The site on the SigE family RNA polymerase sigma factor from Actinomycetes posed a problem of mixed chemistry. Its helices exposed aromatic and aliphatic side chains among small polar residues, arginines and many glutamates, so a binder had to cover nonpolar surface without leaving buried polar groups unpaired. Variants of an 85-residue minibinder were compared against this site. All structures and effects on binding described here were computed, and none was measured.

The target sequence was: MRDETGFEEYVAARWSTFSRLALLLTASETAAQDLVQVTLEKAYVAWPRISAMEAPDAYVRRIMVNTLISTRRRAWQRHEVPSADPPDTGTPSPEQVLVDRELLWPLVCALPPRQRAVVVLRYYEDLSEREIADVLGCSAGTVKSTAHDAMQALRRSVAAIPTTGGVQR

The starting binder sequence was: MRRREYISRFERLFLVRMFERLYDTYADFMSDEDKRRYRELRRMLVNGEDVVEAGAELYRLMFRVARRAAGDDGSSGAGYALLRR

Backbone model:
Amino acid sequence: MRDETGFEEYVAARWSTFSRLALLLTASETAAQDLVQVTLEKAYVAWPRISAMEAPDAYVRRIMVNTLISTRRRAWQRHEVPSADPPDTGTPSPEQVLVDRELLWPLVCALPPRQRAVVVLRYYEDLSEREIADVLGCSAGTVKSTAHDAMQALRRSVAAIPTTGGVQR
Amino acid sequence: MRRREYISRFERLFLVRMFERLYDTYADFMSDEDKRRYRELRRMLVNGEDVVEAGAELYRLMFRVARRAAGDDGSSGAGYALLRR
């Protein structure tokens, strides 16, 4: 493997981004460190392909998500939640809260693992519901209902935050 | 105005702790100059100063140190595995 410099430079530019994603997905510093390590090992092996891609970041993120799911595949595939949809209102809370990442981190960490993964993949990584379903090994309907449950949980958590002023920059 | 990737305080401290594990692992292979540079970059992460660049420089530093620890003349494939398991 001769292209270690290209790989090093790619990872150096993305280290904070990949580490942040791993932390969001796992909600555990130890698990995030392990996930980053395994992801980079796999990316190194695949580097000749990755370096030639138009969207190398998307591919590496997919490696990370697939690595995470290989350890949790059975829990995801055991249930499809029946759709008892909450109202799909256009209230601005979840999308506005997701833009303010400093407020979101503890709230996202408190979500159940499936809800957390759907929120992270949908709103931080911009995957479609179908793409999320493929990655998680569940139906698109399950993704949609899980996203609704996650947004409800986030709305409740945001509403419980004491406010003394606006969001600060 | 560009939309820089904002890195929250929790994310910055997570990055700091990851690099502290690497430092503890590889300190014996770091020169005094490496250690001084490490401390400078770590301070930048903690203070939220140029976090993306400081993180990138810390990664490059620890990558070089890990290669040195492997004791090889550049043909080692171990540079990707900064924290072996």

In the starting model, the binder's first helix laid Phe14, Leu15, Met18 and Phe19 across the target surface around Trp15, Ser16 and Gln33. Its third helix covered target Ala12, and its C-terminal loop reached target Glu41 and Tyr44. Each round was compared with the current lead, the best design up to that point, beginning with this one.

In round 1, A81E+L83S was predicted to weaken binding. In the binder's C-terminal loop, Ala81 had grazed target Gln37, and the backbone of Leu83 had hydrogen-bonded to it. The more polar variant could not be placed reliably on the target, so neither substitution could be singled out, and both were dropped.

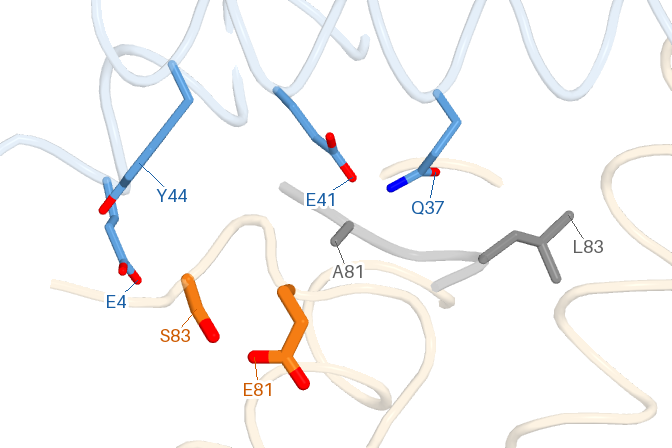
A81E+L83S is overlaid on the earlier pose near target Gln37, Glu41 and Tyr44, with old side chains gray, new ones orange and target residues blue. Throughout, dashed lines are the polar contacts of just the one model drawn; the text follows the consensus of the predictions, so the two can differ.

R60N, in round 2, was computed to be unfavorable. Binder Arg60, on the third helix, had rested against target Ala12. Asparagine removed both reach and positive charge beside an acidic stretch of the target, a plausible cost, although there was no dependable model of the complex to confirm it. Arginine was retained.

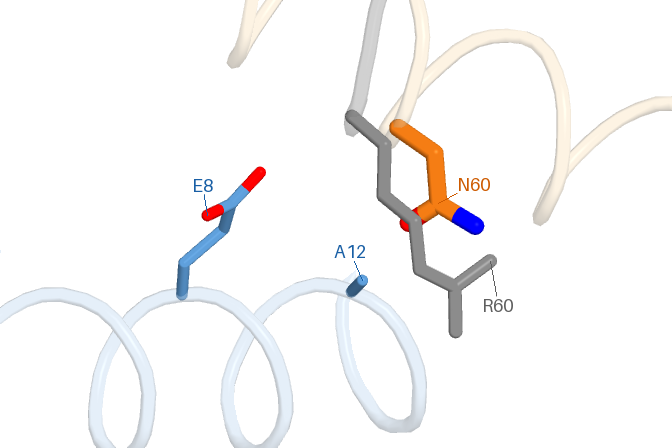
R60N is overlaid on the earlier pose beside target Glu8 and Ala12.

With R21V+S76N in round 3, predicted affinity decreased. Arg21 of the binder's first helix had lain against target Gln33 and hydrogen-bonded to it, while Ser76 in the C-terminal loop had only brushed target Glu4. A valine side chain cannot form that bond, but the variant's placement was uncertain and the cause unresolved. The starting design remained the current lead.

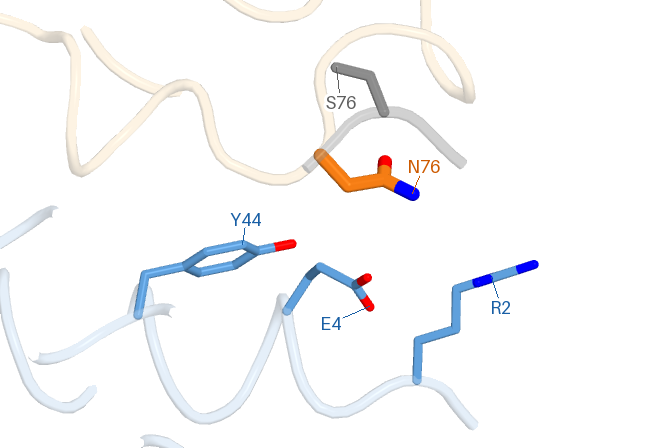
S76N is shown with target Arg2, Glu4 and Tyr44.

Round 4 introduced M18W, which was predicted to strengthen binding greatly. Met18, on the binder's first helix, had contacted target Trp15 and Gln33; tryptophan kept these partners and also reached Ser19 and Val36. The broad, rigid indole probably fitted this space between target helices better than flexible methionine did. Elsewhere, binder Tyr59 and the Gly79 backbone gained hydrogen bonds to target Glu8, while binder Arg21 lost its bond to Gln33. This variant became the current lead.

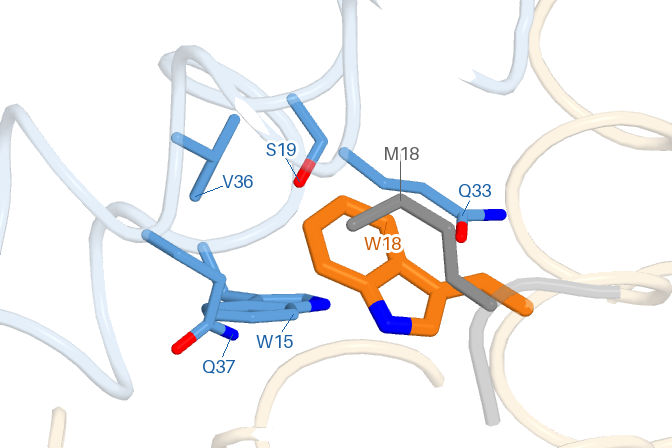
M18W is shown among target Trp15, Ser19, Gln33 and Val36.

In round 5, I7F+A56S produced a large increase in predicted affinity. Ile7, in the binder's N-terminal loop, had made no lasting contact, whereas phenylalanine lay across target Ser16, Thr17 and Arg20. On the third helix, Ala56 had skimmed target Ala12 and Ala13, and serine now hydrogen-bonded to the Ala12 backbone.

The backbones of binder Arg4 and Tyr6 also gained hydrogen bonds to target Arg20, as did that of binder Val51 to target Ser16. In exchange, binder Glu11 lost its salt bridge to Arg20, and Trp18 its contact with target Ser19. A flat ring can lie against an arginine, and this one may have helped position Arg20 beside the loop. The comparison did not separate the two substitutions, and both joined M18W in the current lead.

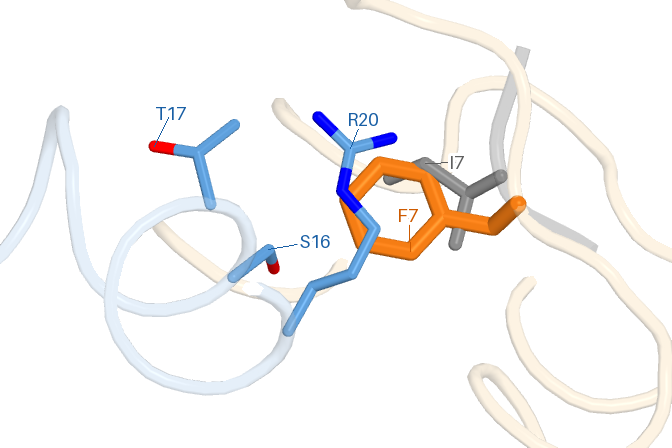
I7F is shown beside target Ser16, Thr17 and Arg20.

The G55M+R60H variant of round 6 was expected to be a much weaker binder. On the binder's third helix, Gly55 had lightly touched target Trp15 and Ser16, while Arg60 had contacted target Ala12 and formed a salt bridge with Glu9. Methionine may have crowded a close approach, and the shorter, mostly neutral histidine would replace arginine poorly. No reliable pose was available to distinguish these explanations, and the pair was discarded.

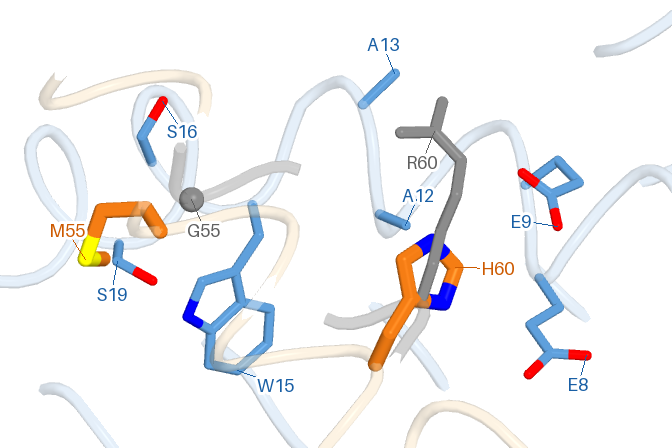
G55M+R60H is shown with target Glu9, Ala12, Trp15 and Ser16.

S56L+Y80K, in round 7, was computed to be strongly unfavorable. Binder Ser56 had bonded to the target Ala12 backbone, and Tyr80 in the C-terminal loop had nestled among the target's Phe7, Leu40, Glu41 and Tyr44. Leucine has no hydroxyl and lysine no aromatic face, so either loss could have mattered, but the complex could not be modelled with confidence. Neither was kept.

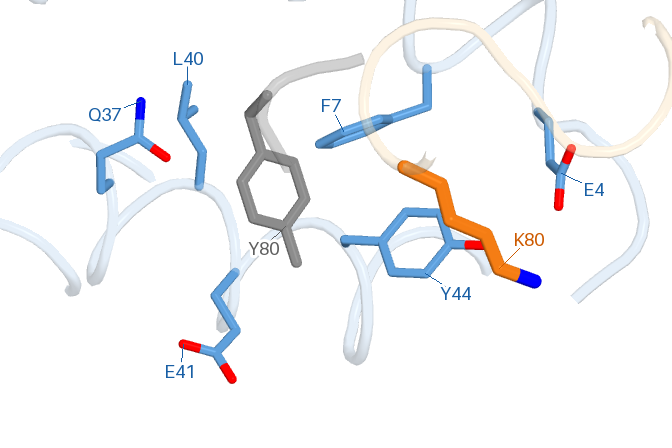
Y80K is overlaid on the earlier pose near target Phe7, Leu40, Glu41 and Tyr44.

With F7I+A78E in round 8, predicted binding was much weaker. Binder Ile7 touched target Arg20 but no longer covered Ser16 or Thr17. The backbone hydrogen bonds from binder Arg4, Tyr6 and Val51 disappeared, although the Glu11 salt bridge returned. In the C-terminal loop, Ala78 had sat against the target's Phe7 and Tyr44, whereas glutamate found no steady partner. Both ends of the binder thus lost contact, and the current lead stood.

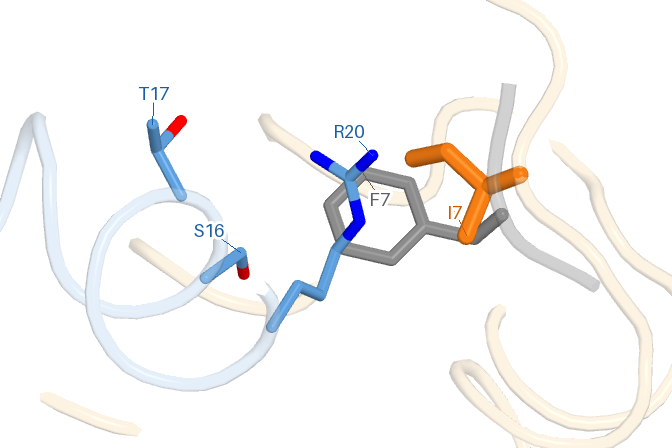
F7I is shown with target Ser16, Thr17 and Arg20.

Round 9 combined R3Y+F7V, and predicted affinity decreased. Binder Arg3 had bonded through its backbone to target Arg101; tyrosine instead lay against Arg101, Leu104, Tyr123 and Tyr124. Binder Arg2 and Glu11 gained salt bridges to target Asp126 and Arg20, respectively. Val7, however, reached only Arg20, and binder Val51 lost its bond to target Ser16. The added contacts may have partly offset the missing ring, but the variant was not adopted.

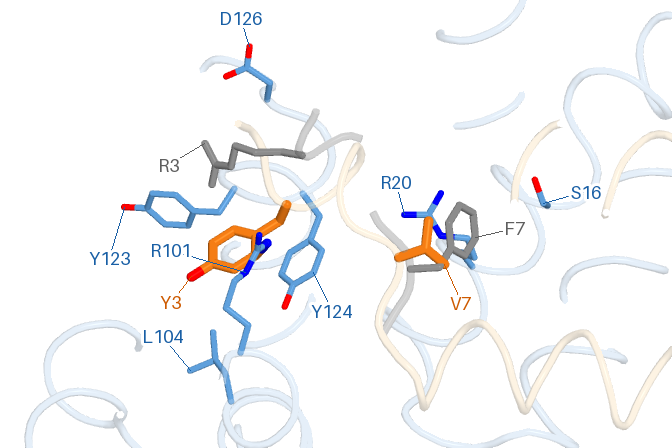
R3Y+F7V is shown with target Ser16, Arg20, Arg101, Leu104, Tyr123 and Tyr124.

F7S, made alone in round 10, was predicted to weaken binding sharply. Serine held no persistent contact with the target, and the backbone bonds from binder Arg4, Tyr6 and Val51 were all lost. This isolated the contribution of binder Phe7, which was retained, and suggested that its ring supported polar contacts made by other residues.

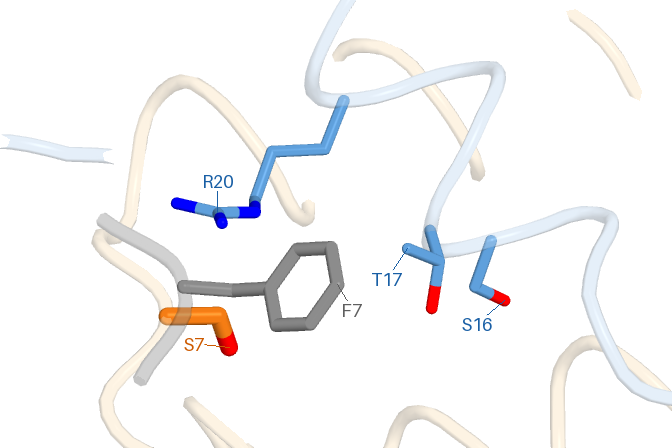
F7S is shown near target Ser16, Thr17 and Arg20.

In round 11, F7I+F10Y was computed to be unfavorable. Tyr10 on the binder's first helix met target Trp105 as phenylalanine had. Binder Ile7 again reached only target Arg20, and the same backbone bonds were lost. New salt bridges joined binder Glu5 and Glu11 to Arg20 and binder Arg9 to target Glu102, but apparently did not make up the difference. The pair was set aside.

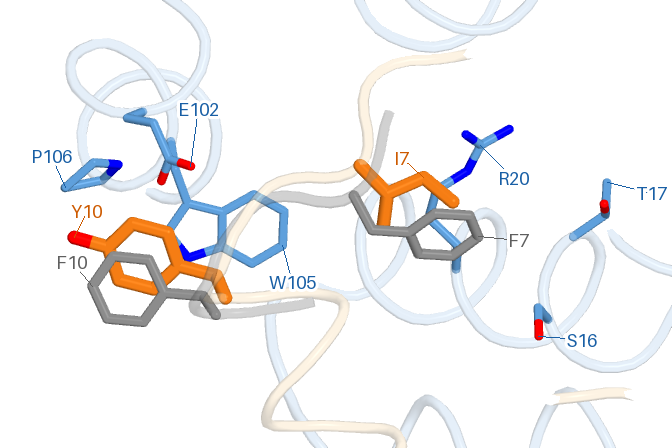
F7I+F10Y is shown with target Ser16, Thr17, Arg20, Glu102 and Trp105.

F10E+W18Q, in round 12, left predicted binding about the same. Binder Glu10 still leaned on target Trp105, but Gln18 only grazed target Trp15 and Ser19, where tryptophan had engaged Trp15, Gln33 and Val36. Binder Phe14 also lost contact with Gln33, while binder Arg17 settled against target Glu29 and binder Arg84 paired with target Glu41. Given the large effect of M18W, these contacts did not readily explain the tolerance. The current lead kept Phe10 and Trp18.

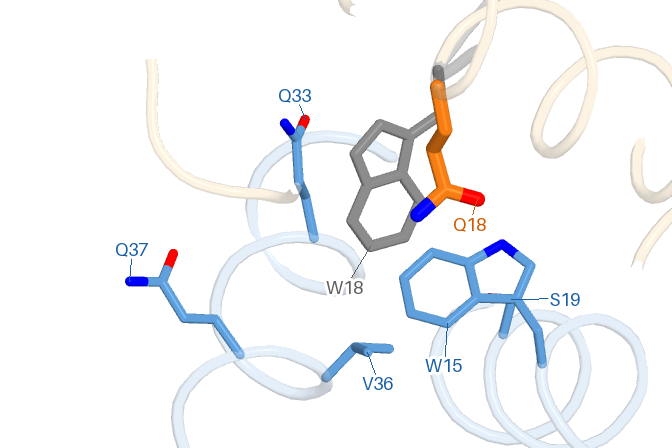
W18Q is shown among target Trp15, Ser19, Gln33 and Val36.

Round 13 brought R9T+S76G, with no appreciable change in predicted affinity. On the binder's first helix, Thr9 preserved the backbone bond to target Glu102 and added one through its hydroxyl. Binder Gly76 brushed target Glu4, where serine had lacked a steady contact. The added bond may simply have replaced one to water, and neither substitution was carried forward.

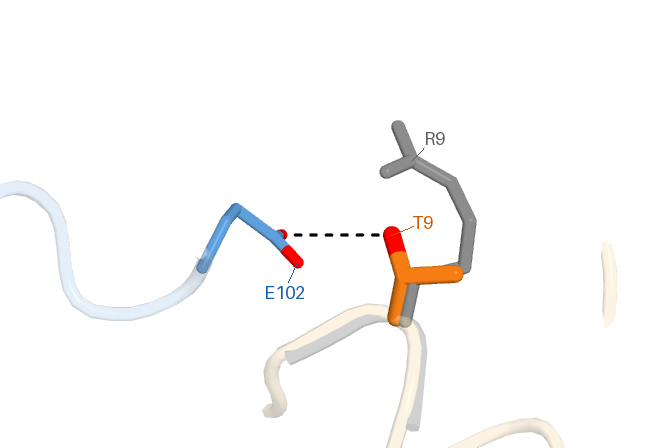
R9T is shown beside target Glu102.

L15K, in round 14, was expected to give a far weaker binder. Leu15 on the binder's first helix had rested on target Ser16; lysine touched both Trp15 and Ser16, but the binder shifted. Its Phe7 left Ser16 and met target Leu24, and its Arg4 and Tyr6 lost their bonds to target Arg20. The cost of burying a charge probably drove the rearrangement, and leucine was retained.

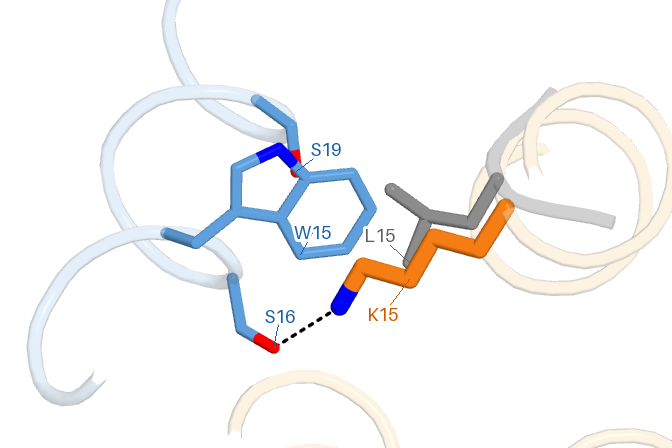
L15K is shown with target Trp15, Ser16 and Ser19.

With F7D in round 15, predicted affinity decreased steeply. The aspartate formed a salt bridge with target Arg20, but the ring's packing was gone, along with the backbone bonds from binder Arg4, Tyr6 and Val51. A complementary charge appeared to be a poor substitute for covering this surface, and the current lead was unchanged.

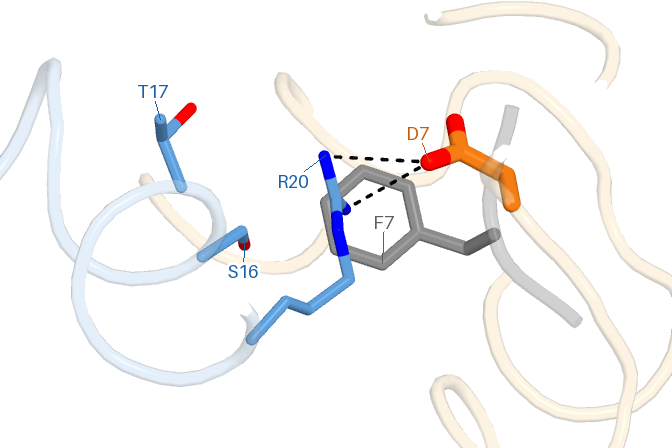
F7D is shown beside target Ser16, Thr17 and Arg20.

In round 16, F7T was computed to be highly unfavorable. Like serine, threonine made no stable contact and forfeited the backbone bonds to target Arg20 and Ser16. Its small, branched side chain presumably could not span the patch that phenylalanine had covered, and it was not kept.

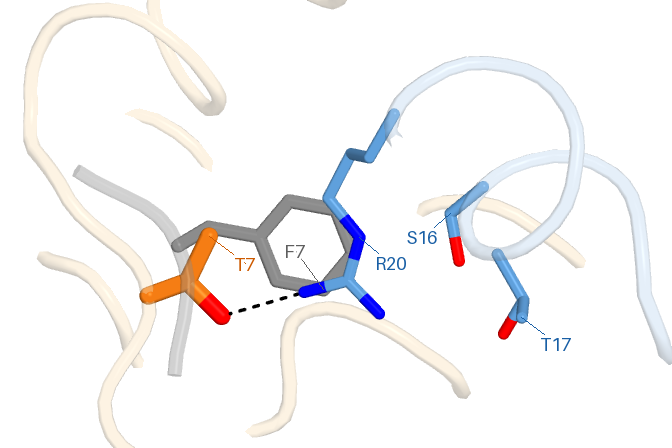
F7T is shown with target Ser16, Thr17 and Arg20.

After R3E in round 17, predicted binding was essentially unchanged. This residue of the binder's N-terminal loop exchanged a backbone bond to target Arg101 for contact with target Leu98. Tolerance of the reversal suggested that positive charge mattered little here, and Arg3 stayed in place.

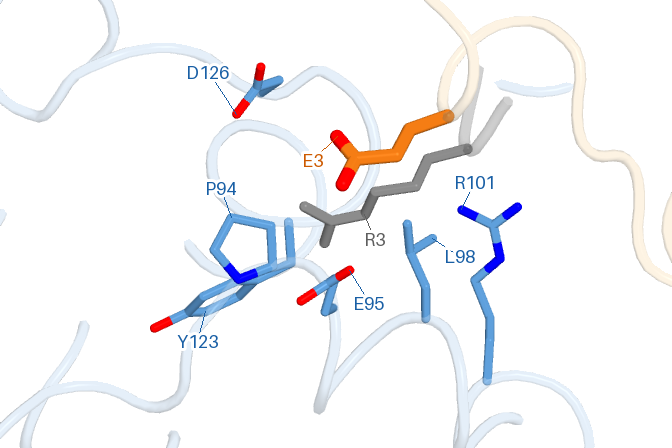
R3E is shown near target Leu98, Arg101, Tyr123 and Asp126.

S8T+F63Y, in round 18, was computed to be roughly neutral. Binder Thr8, just before the first helix, sat more closely against target Arg101 and Glu102 than serine had, and Tyr63 on the third helix preserved the contact with target Glu8. Binder Tyr80 lost touch with the target's Phe7. These conservative substitutions seemed to redistribute contact without net benefit, and neither was adopted.

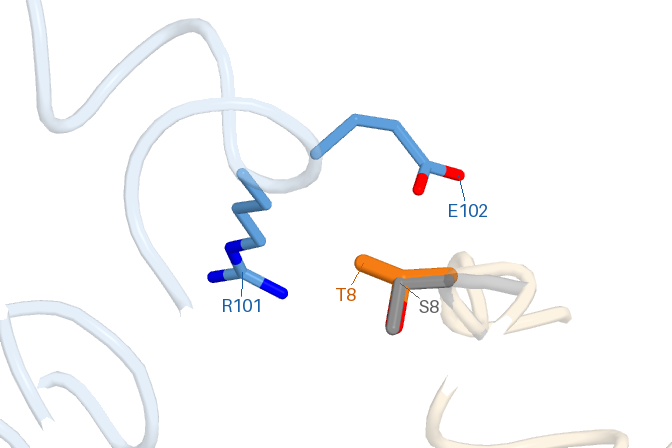
S8T is shown beside target Arg101 and Glu102.

The best design overall was that of round 5, which carried I7F+M18W+A56S. It had a confidently modelled interface and was expected to be a much stronger binder than the starting design.

Its sequence was: MRRREYFSRFERLFLVRWFERLYDTYADFMSDEDKRRYRELRRMLVNGEDVVEAGSELYRLMFRVARRAAGDDGSSGAGYALLRR

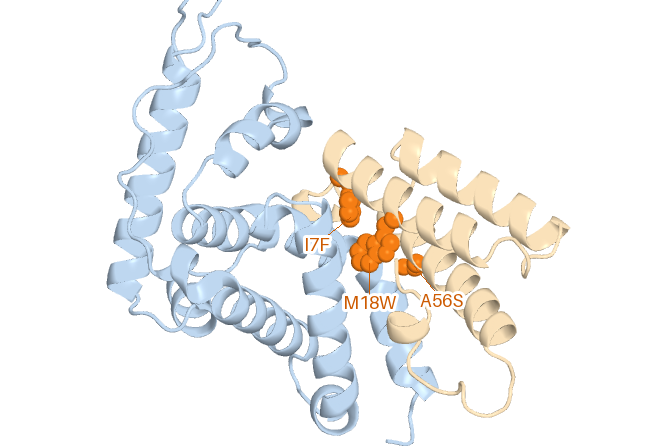
The whole final complex is shown with the target pale blue, the binder pale orange and the side chains of I7F+M18W+A56S as orange spheres.

The predictions most clearly favored phenylalanine at binder position 7, covering target Ser16, Thr17 and Arg20 and accompanied by backbone hydrogen bonds to that patch. Every variant with an aliphatic, small polar or acidic residue there had weaker predicted binding, even when it gained salt bridges. On the first helix, they favored nonpolar leucine over lysine at position 15, and tryptophan over methionine at position 18, against target Trp15, Gln33 and Val36, although glutamine was tolerated alongside F10E. The binder's aromatic Phe14, Phe19 and Tyr59 completed this central surface but were never varied.

Evidence from paired substitutions also pointed, less firmly, to glycine at binder position 55, a small hydrogen-bond donor at 56, and alanine at 78 with an aromatic ring at 80 against target Tyr44. Arginine was preferred at position 60, near target Glu9, while positions 3, 8, 9, 10, 63 and 76 each accepted some change. Overall, the predictions favored broad aromatic packing supported by backbone hydrogen bonds, and disfavored placing a charge at binder position 7 or 15.